Substitutions in an antibody Fv directed at an HTH arsR-type domain-containing protein

Target, an HTH arsR-type domain-containing protein from Nitrososphaerota: MEELSETVSAQDLLLKLIEREPGIRYRELLRSTGFANGVLTYHLSALERASVIRVDRQQARITRYYPVNVPESESQVLGYIRHEPIREIVSFVLSQDMCTFAEIVEHTGKAPSTISAHLKRLKDAGILSVRYGEYQLYSLANKELIADVLSKYRQTFADKVVDNYVEMLDEL

Starting Fv, with heavy (HC) and light (LC) chains each numbered sequentially: VH: EVQLVESGGGLVQPGGSLRLSCAASGFTISDYEMHWVRQAPGKGLEWVAYIDEYDGSTSYADSVKGRFTISADTSKNTAYLQMNSLRAEDTAVYYCARDGGLDNTAGGMAYWGQGTLVTVSS VL: DIQMTQSPSSLSASVGDRVTITCRASQSVYSLLAWYQQKPGKAPKLLIYSASTLQSGVPSRFSGSGSGTDFTLTISSLQPEDFATYYCQQNYNYKYTFGQGTKVEIK

All structures, and all effects at the binding interface, were computationally predicted rather than measured.

1. The variant carrying HC G56H, LC L32P and LC N91Q was predicted to be worse than the starting design, the first incumbent. LC L32 had packed against target L30 and R31, whereas the other two positions made only glancing contact. The variant could not be docked reliably, perhaps because proline removed that packing and constrained CDR-L1.

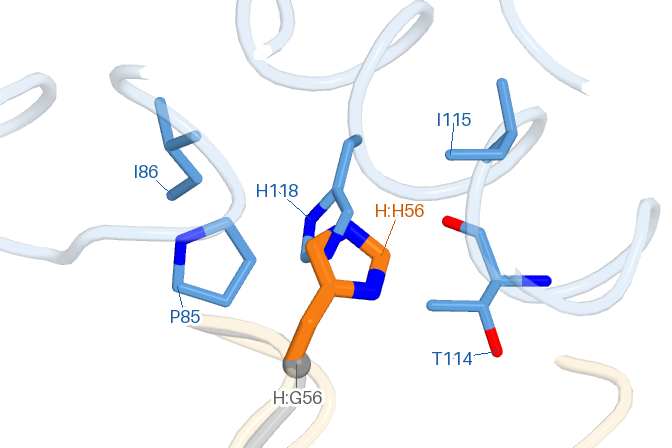
HC G56H overlaid on the earlier pose, with the old side chain gray, the new one orange and target residues, including P85 and H118, blue. These views use one predicted model apiece and draw its polar contacts as dashes; only those that persist from model to model count as bonds in the text.

2. HC T58W, LC Y30Q and LC Y96D, when placed in the incumbent, shifted predicted binding unfavorably. LC Y30 had rested on target G34 and LC Y96 had hydrogen-bonded to target R31, while HC T58 had no consistent partner. No dependable pose emerged, and the loss of the tyrosines offered one possible explanation.

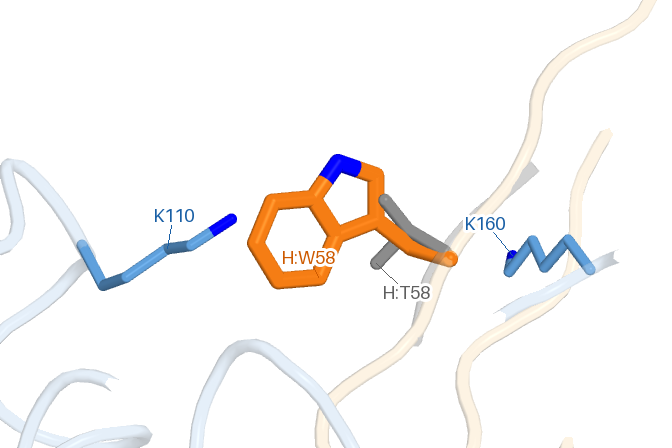
HC T58W overlaid on the earlier pose, with target K110 and K160.

3. After HC D31N and D55N, the modelled interface was plausibly less stable. HC D31 had formed a backbone hydrogen bond with target R61, and HC D55 had grazed target H83. The variant's placement was uncertain, leaving the cause unresolved, although both amides removed negative charge facing an arginine-rich surface.

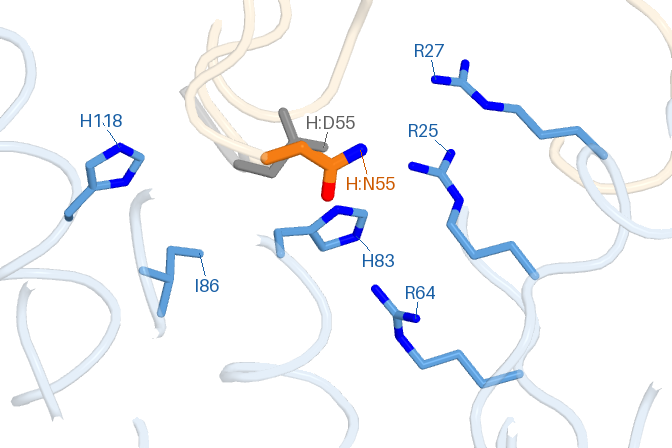
HC D55N overlaid on the earlier pose, with target R25, R27, R64 and H83.

4. As a result of HC D103Y and N104S, predicted affinity was lost. Both original CDR-H3 residues had lain against target Y26. No convincing complex was obtained; a bulkier side chain at HC 103 or a shorter one at HC 104 may have spoiled the fit around that ring.

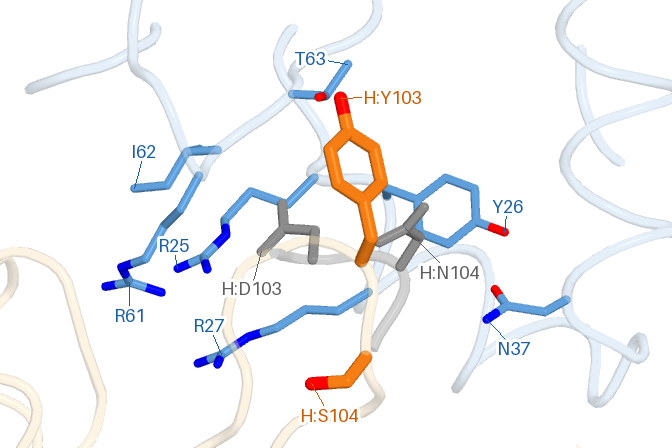
HC D103Y and N104S overlaid on the earlier pose, with target Y26, R27 and N37.

5. Against the incumbent, the combination of HC E53N, HC D55T and LC Y92N was computed to be worse. The original residues had only brushed the target, at T114 and H118, at H83, and at R31, respectively. The variant lacked a reliable pose, which such marginal contacts did not explain.

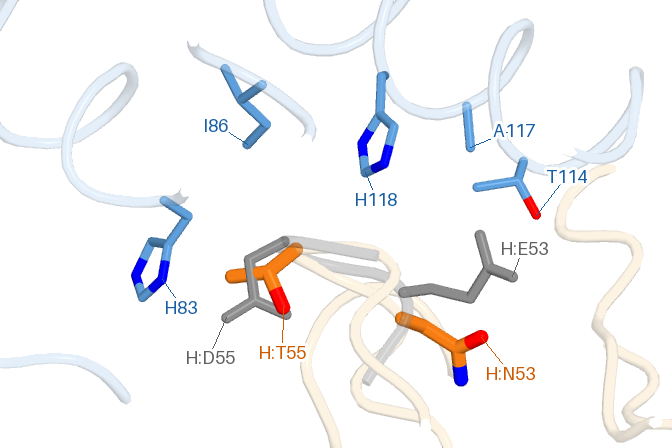
HC D55T and E53N overlaid on the earlier pose, with target H83, T114 and H118.

6. Placing HC S57D and A106P in the incumbent shifted predicted binding very favorably, and both were carried forward. HC S57 had lacked a steady partner, but the aspartate formed a salt bridge with target R27 and both hydrogen-bonded to and packed against target H83, despite lying near the like-charged target E28. The proline kept alanine's contact with target L30 and possibly stiffened CDR-H3. As the pose moved, HC E53 gained a salt bridge to target R121, and HC D55 to target R25 and R64. Charge complementarity probably contributed, although neither substitution was tested alone.

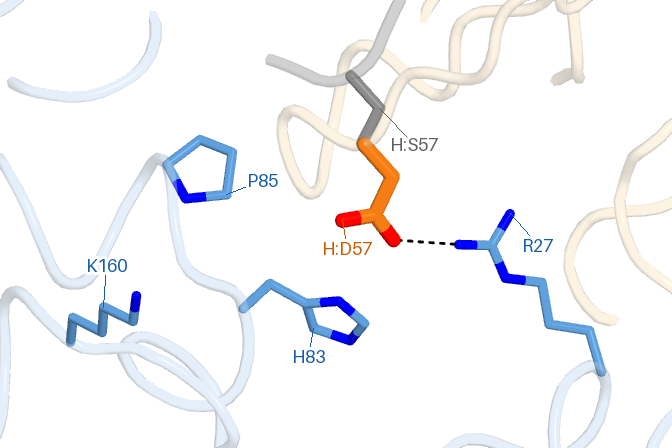
HC S57D with target R27, H83 and P85.

7. The modelled interface after HC G56S and L102R was plausibly far less stable. HC G56 had skimmed target P85 and H118, and HC L102 had sat at the edge of target R25, R27 and R61. Without a trustworthy pose, repulsion among the arginines remained an inference, as did a need for glycine's flexibility in CDR-H2.

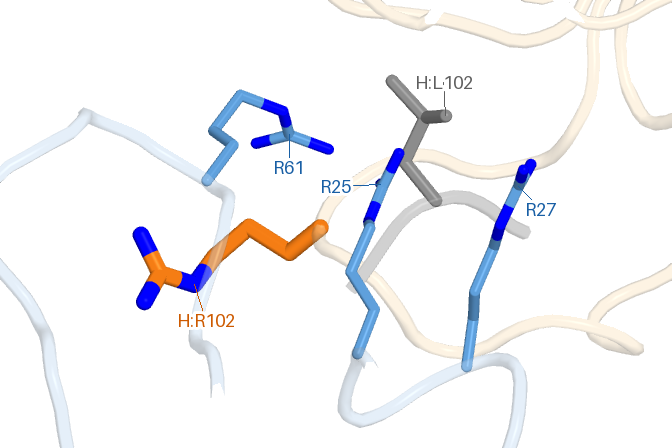
HC L102R overlaid on the earlier pose, with target R25, R27 and R61.

8. With HC Y54D and LC N91L, much predicted affinity was lost. HC Y54 had hydrogen-bonded to target Q59 and packed against target Q59, I62 and R121, whereas LC N91 had scarcely reached target R31. The variant found no clear binding position, possibly because a short carboxylate could not replace the broad aromatic surface.

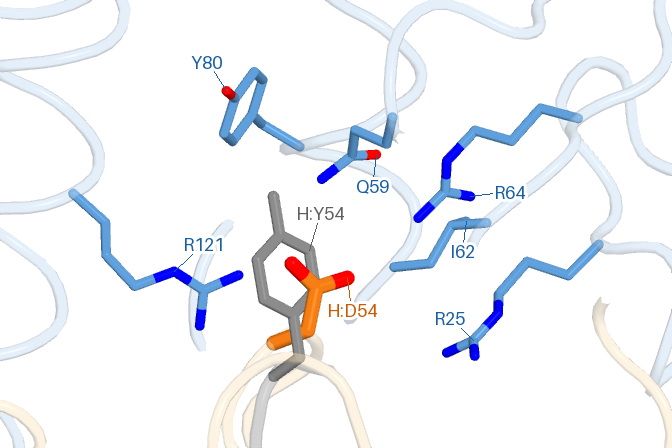
HC Y54D with target Q59, I62 and R121.

9. The variant with HC Y54V and G101S was predicted to be worse than the incumbent. Valine retained only the packing on target I62, while the serine made a backbone hydrogen bond to target R27, which glycine had merely grazed. The pose shifted, separating HC E53 from target R121 and HC D55 from target H83. Like the previous step, this suggested that tyrosine's reach and hydroxyl mattered.

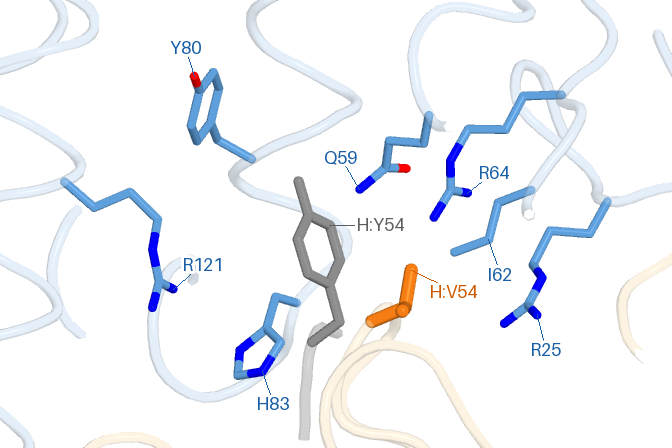
HC Y54V with target Q59, I62, H83 and R121.

10. Introduced into the incumbent, HC Y50E and L102K shifted predicted binding very unfavorably. HC Y50 had lightly touched target R27, and HC L102 had bordered target R25, R27 and R61. No credible pose resulted. As in step 7, a cation beside these arginines was a likely liability, although the accompanying substitution prevented firm attribution.

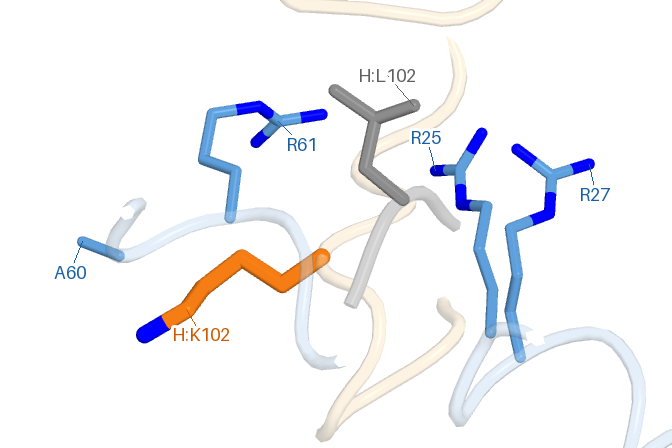
HC L102K with target R25, R27 and R61.

11. After HC D55T and LC Y92R, the modelled interface was plausibly more stable, and this variant became the incumbent. Threonine still packed against target H83 but gave up the hydrogen bond to it and the salt bridges to target R25 and R64; it also removed a negative charge near target E28. LC R92 replaced tyrosine's packing on target R31 with a backbone hydrogen bond. In the shifted pose, target R61 lost its contact with HC Y32 but gained a backbone hydrogen bond from HC S30 and a salt bridge from HC D52, while the HC L102 backbone bonded to target R27. HC D55T had also appeared in step 5, so the accompanying substitutions or the background evidently mattered.

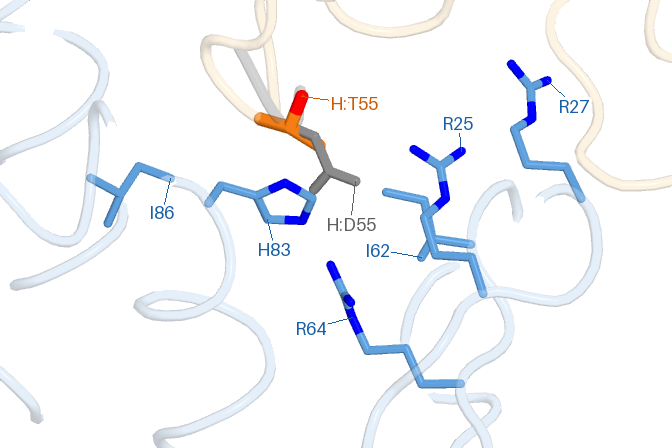
HC D55T with target R25, R64 and H83.

12. As a result of HC D57L and the reversion LC R92Y, predicted affinity fell sharply. HC D57 had packed against and hydrogen-bonded to target H83, and the LC R92 backbone had bonded to target R31. The variant could not be placed with confidence. Because earlier incumbents had tolerated LC Y92, suspicion fell on leucine, whose side chain cannot form hydrogen bonds.

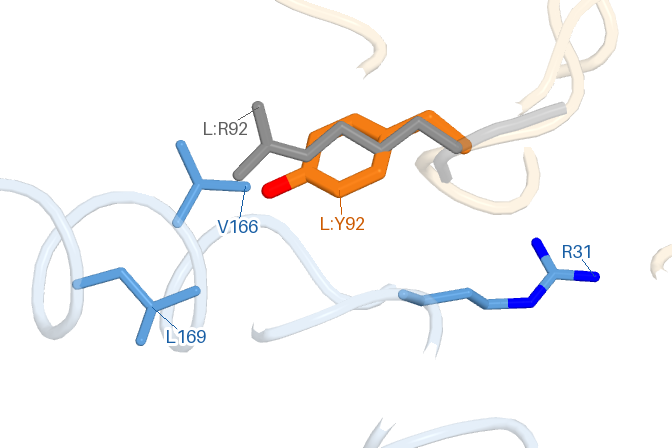
LC R92Y overlaid on the earlier pose, with target R31, V166 and L169.

13. Compared with the incumbent, the combination of HC G100F, HC N104I and LC N91Y was computed to be better, and all three were kept. HC I104 preserved the packing on target Y26 and the backbone hydrogen bond to target N37, and additionally packed against N37. LC Y91 retained a backbone bond to target R31, and neither residue at HC 100 engaged the target consistently. Elsewhere, HC Y54 regained packing on target Q59. The branched, nonpolar isoleucine may have filled its site better, but its contribution was not isolated.

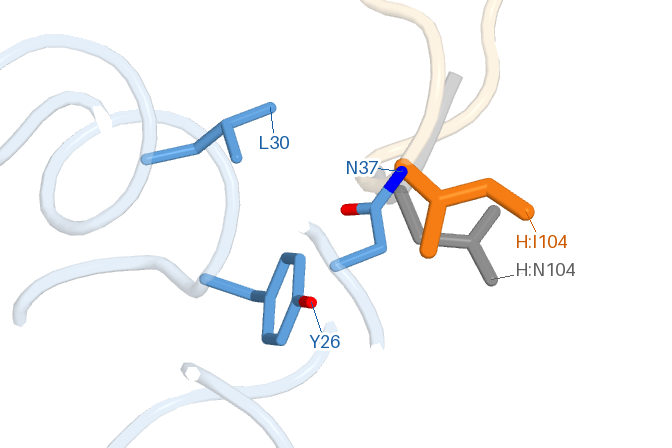
HC N104I with target Y26, L30 and N37.

14. HC D31E, D57S and P106W, when placed in the incumbent, shifted predicted binding very unfavorably. The glutamate exchanged a backbone hydrogen bond with target R61 for a salt bridge, the serine nearly lost touch with target H83, and the tryptophan extended proline's packing on target R27 and L30 to R31. HC Y32 engaged target R61 and HC D99 paired with target R27, but the HC S30, D52 and L102 bonds acquired in step 11 disappeared. The new contacts apparently did not compensate for those lost.

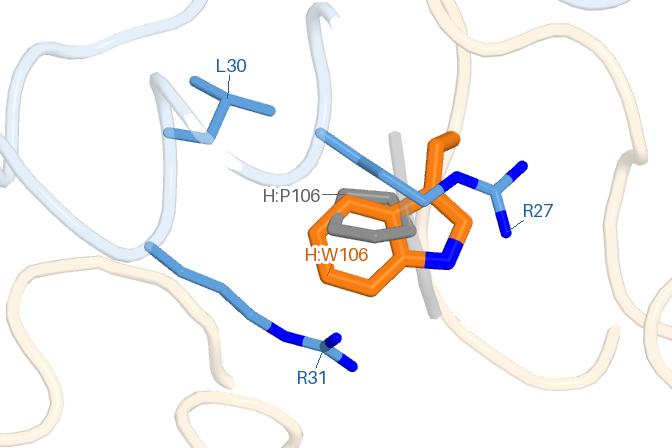
HC P106W with target R27, L30 and R31, the earlier binder overlaid on the new pose.

15. Following HC D52Q, HC I104L and LC K95Y, the modelled interface was plausibly far less stable. Neutral glutamine lost the salt bridges to target R25 and R61, and leucine kept target Y26 but released N37. LC 95 had no steady contact before or after. The pose moved, adding packing on target R61 and I62 but breaking the HC S30 and L102 backbone bonds and the packing of HC D103 on target R27. Lost charge pairing and altered side-chain branching were both possible causes.

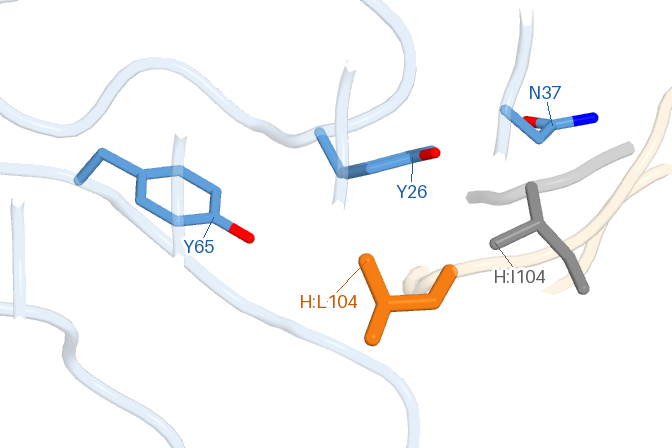
HC I104L with target Y26, N37 and Y65.

The best design came from step 13 and was predicted to bind far better than the start. It carried HC D55T, S57D, G100F, N104I and A106P, with LC N91Y and Y92R.

Final sequence: VH: EVQLVESGGGLVQPGGSLRLSCAASGFTISDYEMHWVRQAPGKGLEWVAYIDEYTGDTSYADSVKGRFTISADTSKNTAYLQMNSLRAEDTAVYYCARDFGLDITPGGMAYWGQGTLVTVSS VL: DIQMTQSPSSLSASVGDRVTITCRASQSVYSLLAWYQQKPGKAPKLLIYSASTLQSGVPSRFSGSGSGTDFTLTISSLQPEDFATYYCQQYRNYKYTFGQGTKVEIK

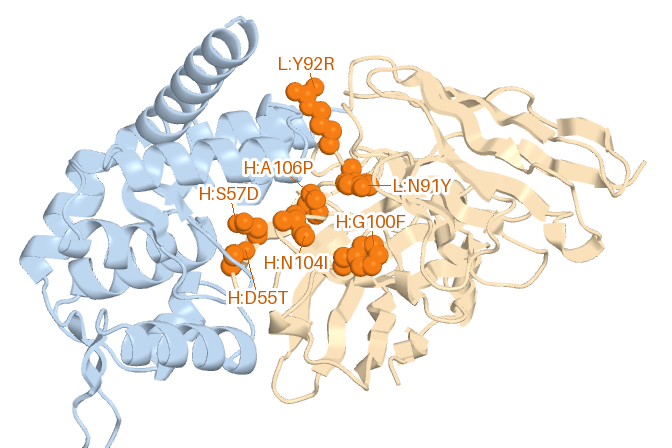
The final complex, with the target pale blue, the binder pale orange and side chains differing from the start as orange spheres.

Although every step changed several residues at once, the predictions generally favored acidic side chains facing the target's arginines. In the confidently modelled final interface, HC E33 paired with target R27, HC D52 with target R25 and R61, HC E53 with target R121, and HC D103 with target R25 and R27. Target H83 was best served by aspartate at HC 57, while neutral threonine sufficed at HC 55. For packing, the predictions favored tyrosine at HC 54 against target Q59, I62 and R121, isoleucine at HC 104 against target Y26 and N37, and compact proline at HC 106 against target R27 and L30. LC L32, Y94 and Y96 held target R31 through packing and hydrogen bonds, and LC Y30 covered target T33 and G34. The predictions disfavored variants with a cation at HC 102, a smaller residue at HC 54, a replacement for glycine at HC 56, or the loss of the carboxylate at HC 52 or 57.